# Substitutions in a minibinder against Streptococcus thermophilus STER_0477

The target is the UPF0346 protein STER_0477 from Streptococcus thermophilus.

Target sequence: MRKSFYTWLMAQRNPKSNEPVAILADLAFEDSTFPKHTDDFEEVSRYLEDHASFSFNLGQFDQIWEDYLAH

Starting binder: MKLSEKDRKKIINQLKSIIDFYEKYPEFKDFVEDIRELVRQIENGELSDEDIVESAREVIREAEGKLAKSDLPGAEIMQKRLKIFAEFLKKISQ

All structures and binding changes here are computed predictions, with nothing measured at the bench.

## Round 1: K10N and K91E

On the binder, Lys10 in helix 1 forms a salt bridge with target Asp50, while Lys91 in helix 4 has no consistent partner. Judging by the prediction, K10N with K91E seems to help, and the variant becomes the parent sequence.

Asn10 gives up that bridge and only grazes target Glu49, but Glu91 pairs with target Arg46. The new pairing may outweigh the lost one, though neither substitution is tested alone.

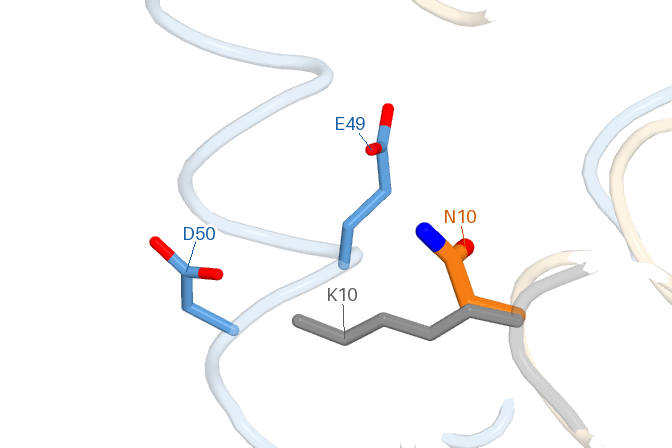
K10N beside target Glu49 and Asp50, with the old side chain gray, the new one orange and target residues blue. These views use one predicted model apiece and draw its polar contacts as dashes; a bond that most other predictions lack is treated as absent in the text.

## Round 2: I77F and R81Y

In binder helix 4, Ile77 rests against target Phe41, Asp62, Trp65, Glu66 and Leu69. Binder Arg81 lies against target Phe41 and Leu58, hydrogen-bonds to Ser45 and forms salt bridges with Glu49 and Asp62. I77F with R81Y is predicted to render the binder far less potent at binding the target.

No reliable binding arrangement emerges. The rings may fit poorly, and tyrosine cannot replace arginine's charge.

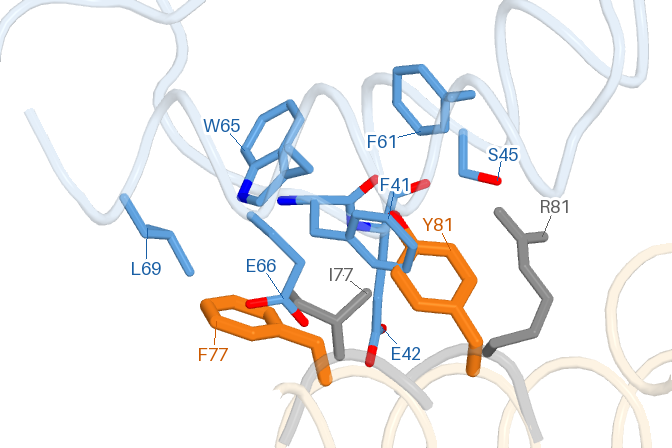
I77F and R81Y overlaid on the parent pose, near target Phe41, Ser45 and Trp65.

## Round 3: K83Y and E87W

Binder Lys83, in helix 4, forms a salt bridge with target Glu42, which also sits near the like-charged binder Glu87. If edited by K83Y and E87W, the binder is expected to bind much less strongly.

Tyr83 and Trp87 merely brush target Glu42 and Arg46, respectively. The aromatics apparently sacrifice a charge pair for little packing.

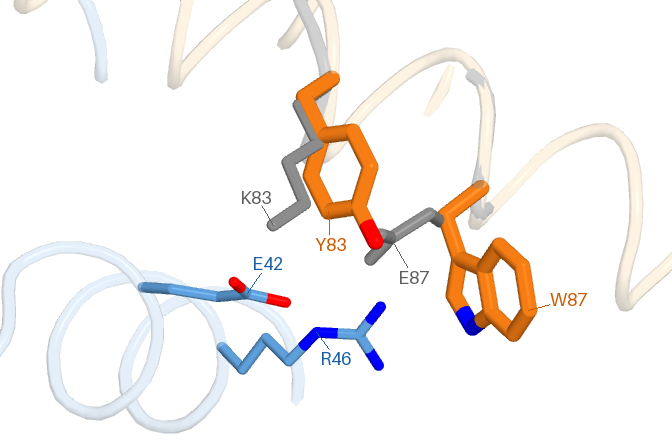
K83Y and E87W with target Glu42 and Arg46.

## Round 4: Q14N and R81N

Binder Gln14, in helix 1, hydrogen-bonds to target Glu49 and, like Arg81, leans on target Leu58. Introducing Q14N and R81N sharply decreases predicted affinity.

The model cannot place this binder confidently. Both asparagines may be too short to reach the old partners.

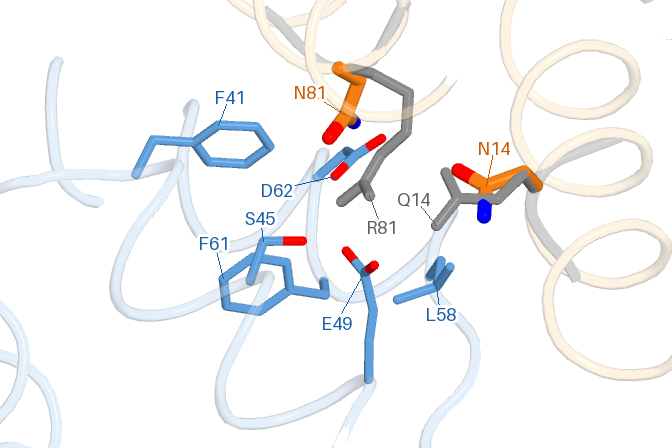
Q14N and R81N overlaid on the parent pose, near target Glu49, Leu58 and Asp62.

## Round 5: G74K and I84Y

Gly74, in a binder loop, skims target Glu66, while Ile84 in helix 4 sits against target Phe41 and Glu42. Per the model, G74K with I84Y probably lowers affinity greatly.

The resulting pose is uncertain. Tyrosine could crowd the interface, or the loop could need glycine's flexibility.

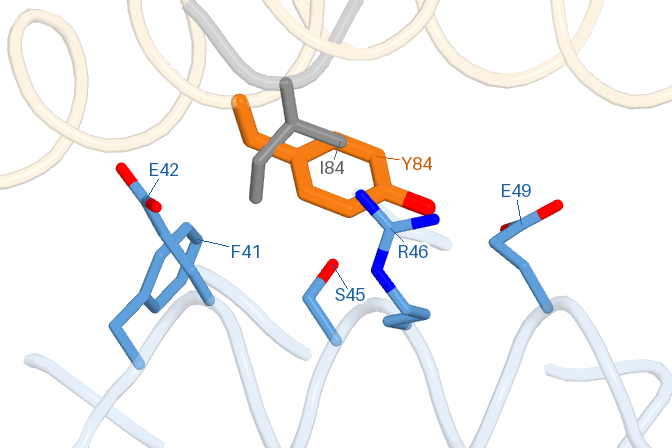
I84Y among target Phe41, Glu42 and Ser45.

## Round 6: D20Q and K80H

Binder Asp20 (helix 1) lightly touches target Asn57 and Gly59, and Lys80 (helix 4) lies against target Phe41. Adding D20Q and K80H should, by prediction, make binding weaker.

Gln20 hydrogen-bonds to Asn57 and meets Gly59, and His80 stays on Phe41, so the contacts do not explain the decline.

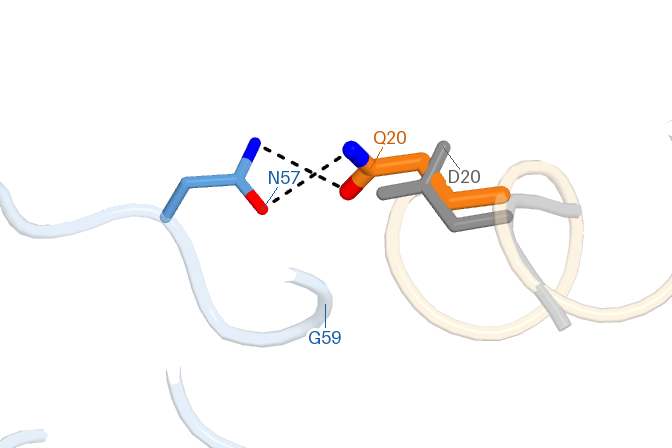
D20Q beside target Asn57 and Gly59.

## Round 7: S17A and I84V

Binder Ser17, in helix 1, contacts target Leu58, and Ile84 contacts target Phe41 and Glu42. S17A with I84V seems to help predicted binding, and both join the parent sequence.

Each keeps its partners, although binder Gln14 loosens from Leu58. Alanine favors helices and plausibly suits a leucine neighbor better than serine does, but valine's smaller size could also contribute.

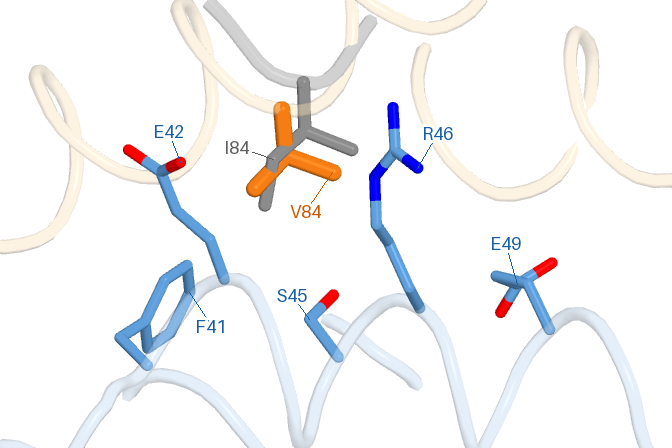
I84V among target Phe41, Glu42 and Ser45.

## Round 8: R81E and F88L

Binder Arg81 now engages target Phe41, Ser45, Leu58 and Asp62, while Phe88, further along helix 4, has no lasting target contact. R81E with F88L renders the modelled binder far less potent at binding.

No convincing complex forms, perhaps because glutamate puts a negative charge opposite Asp62.

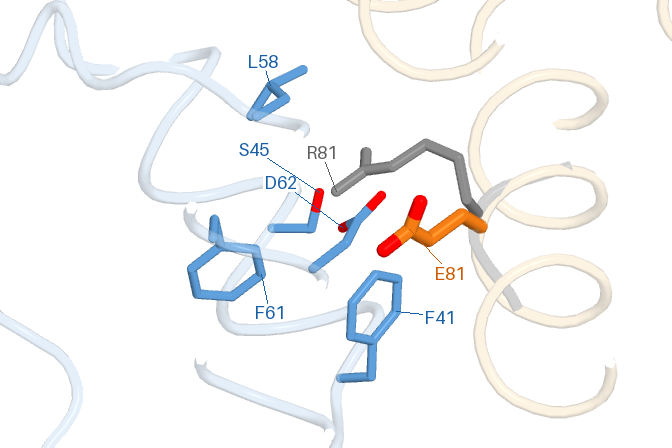
R81E overlaid on the parent pose, near target Ser45 and Asp62.

## Round 9: I77E and R81Y

Binder Ile77 covers the patch around target Phe41 and Trp65, next to Arg81's bridge with target Asp62. If edited by I77E and R81Y, the binder is predicted to bind far less strongly.

Its placement is unresolved. Glutamate seems ill suited to a greasy patch edged with acids, but R81Y alone could explain both this result and round 2.

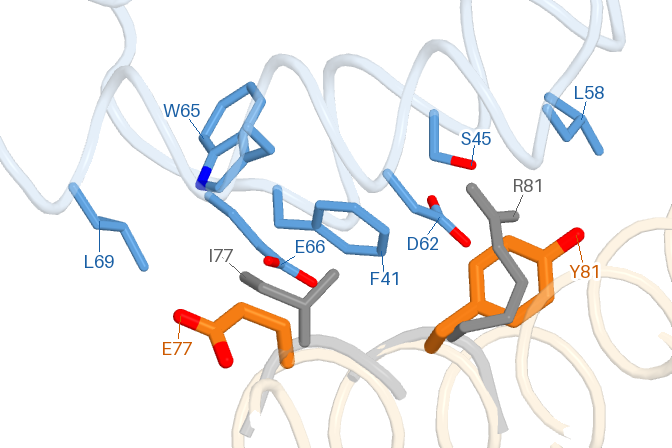
I77E and R81Y overlaid on the parent pose, near target Phe41, Asp62 and Trp65.

## Round 10: K9L and R81K

Binder Lys9, in helix 1, hardly reaches target Ser55, whereas Arg81 bonds with target Ser45 and Asp62. Introducing K9L and R81K greatly decreases computed affinity.

There is no trustworthy pose. Unless K9L is responsible, positive charge at 81 appears insufficient: lysine lacks the flat guanidinium group that lets arginine bond in several directions.

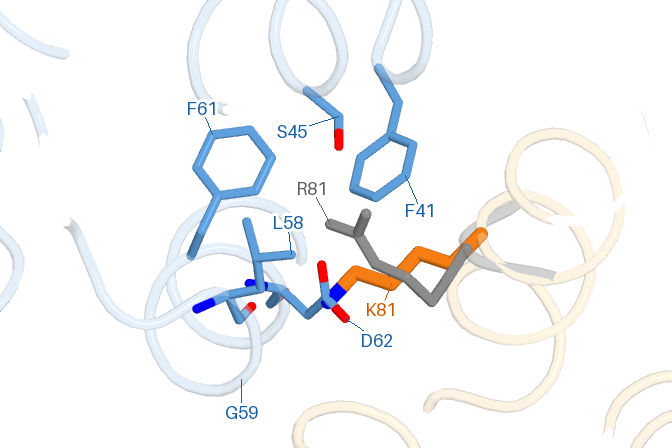
R81K overlaid on the parent pose, near target Phe41, Ser45 and Asp62.

## Round 11: R81I and E87Q

Binder Glu87 grazes target Arg46, while Arg81 holds target Ser45 and Asp62. Per the model, R81I with E87Q probably lowers affinity steeply.

The binder again has no dependable position, plausibly because isoleucine's side chain offers neither a hydrogen bond nor a salt bridge.

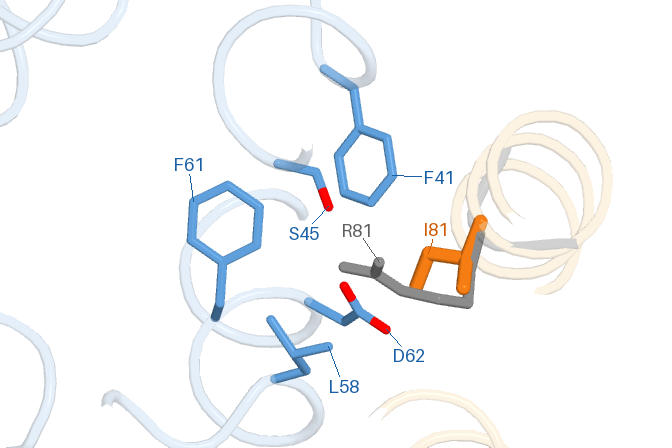
R81I overlaid on the parent pose, near target Ser45, Leu58 and Asp62.

## Round 12: K6R and Q14E

Binder Lys6, in helix 1, rests on target Asp50 and hydrogen-bonds to its backbone. Gln14 now only brushes target Glu49 and Leu58. Adding K6R and Q14E should make modelled binding much weaker.

With the pose uncertain, repulsion between Glu14 and target Glu49 is only a guess, and K6R may matter too.

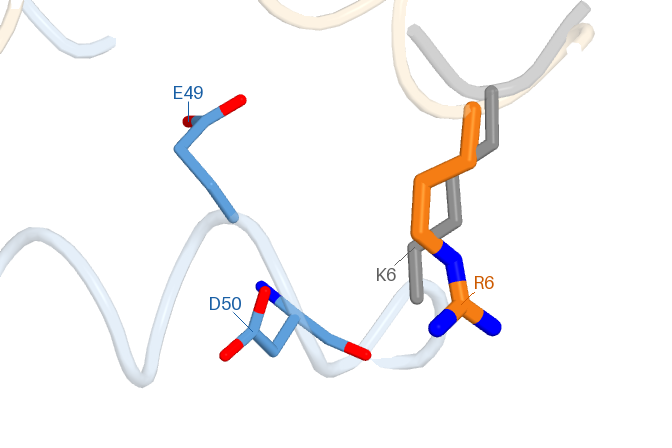
K6R overlaid on the parent pose, near target Glu49 and Asp50.

## Round 13: E76I and I77M

Binder Glu76, in helix 4, skims target Leu69 at the edge of the patch Ile77 covers. E76I with I77M seems to do essentially nothing to predicted binding, so the parent sequence stays.

Ile76 has no steady partner. Met77 covers the same patch except Leu69, which binder Lys80 picks up, suggesting that a flexible hydrophobic residue is tolerated at 77.

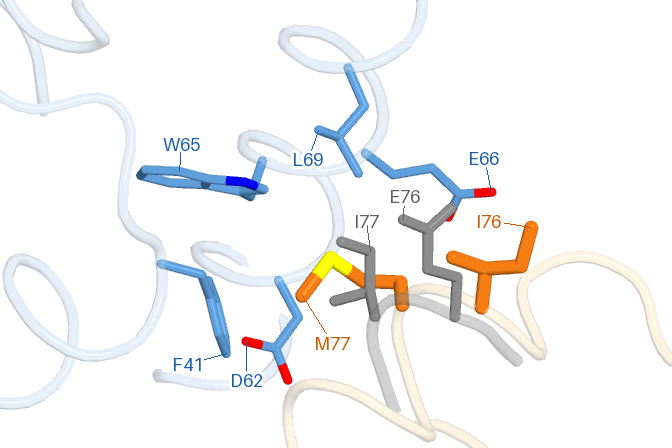
E76I and I77M with target Phe41, Trp65 and Leu69.

## Round 14: G74H and V84K

Binder Gly74 just reaches target Glu66, and Val84 sits on target Phe41 and Glu42. If edited by G74H and V84K, the binder is expected to bind less strongly.

His74 settles against Glu66. Lys84 touches target Glu42 and Ser45 and bridges to Glu49, but leaves Phe41 and approaches the positive Arg46. Lost packing and repulsion may outweigh the bridge.

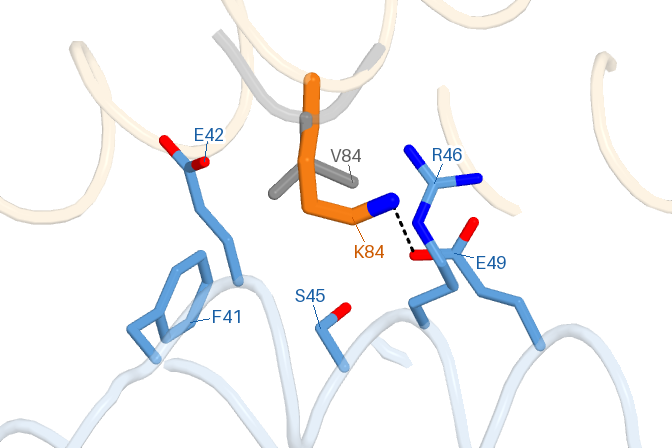
V84K among target Phe41, Arg46 and Glu49.

## Round 15: Q14K and E76D

Binder Gln14 lightly touches target Glu49 and Leu58, as Glu76 does target Leu69. Introducing Q14K and E76D sharply decreases predicted affinity.

Lys14 gains a salt bridge with Glu49, Asp76 has no stable contact, and binder Glu87 sits near the like-charged target Glu42. These shifts hardly explain so large a drop.

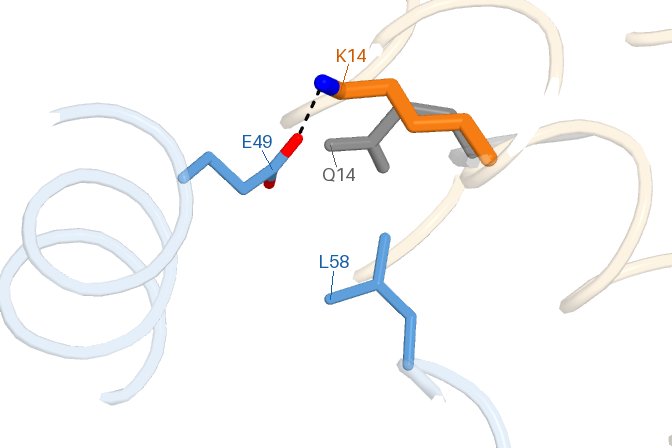
Q14K beside target Glu49 and Leu58.

## Round 16: N10I and I77V

Binder Asn10 now lies against target Glu49, and Ile77 spans target Phe41, Asp62, Trp65, Glu66 and Leu69. Per the model, N10I with I77V probably boosts affinity, and both are kept.

Ile10 stays on Glu49, and Val77 retains everything but Leu69. Isoleucine may support helix 1 better than asparagine, or valine may seat more easily; the contacts do not settle it.

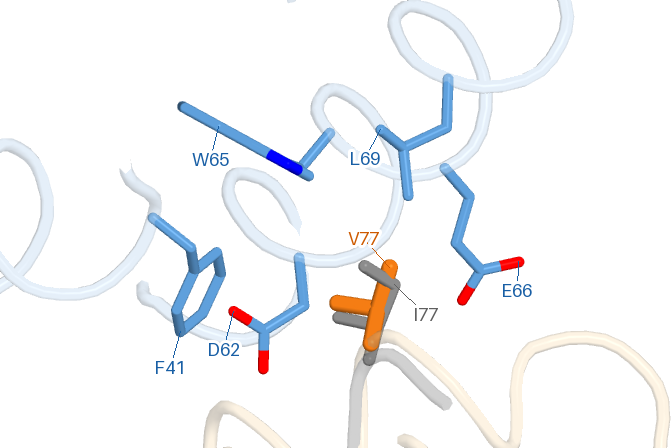
I77V among target Phe41, Asp62, Trp65, Glu66 and Leu69.

## What this target wants from a binder

The best design carries K10I, S17A, I77V, I84V and K91E, and is predicted to bind far better than the start.

Final sequence: MKLSEKDRKIIINQLKAIIDFYEKYPEFKDFVEDIRELVRQIENGELSDEDIVESAREVIREAEGKLAKSDLPGAEVMQKRLKVFAEFLKEISQ

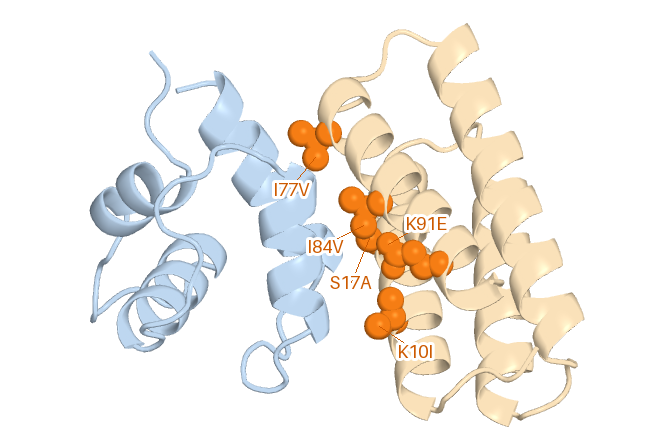
The final complex, with the target pale blue, the binder pale orange and substituted side chains as orange spheres.

The predictions favor an interface built on binder helix 4, with Arg81 touching target Phe41 and bonding to Ser45 and Asp62. Every variant replacing it fares far worse, even with lysine. Around it, they favor modest nonpolar residues: valine at 77 against target Phe41 and Trp65, and at 84 against Phe41 and Glu42. Binder Lys80 also covers Phe41, while Lys83 and Glu91 complement target Glu42 and Arg46. On helix 1, the favored set is Ile10 against target Glu49, Ala17 against Leu58 and Asp20 against Gly59, with Gln14 retained.

Because substitutions come in pairs, individual preferences remain inferences. Still, the predictions argue against aromatics at 83 and 87, against tyrosine or lysine at 84, and against assuming that an added hydrogen bond or salt bridge means tighter binding.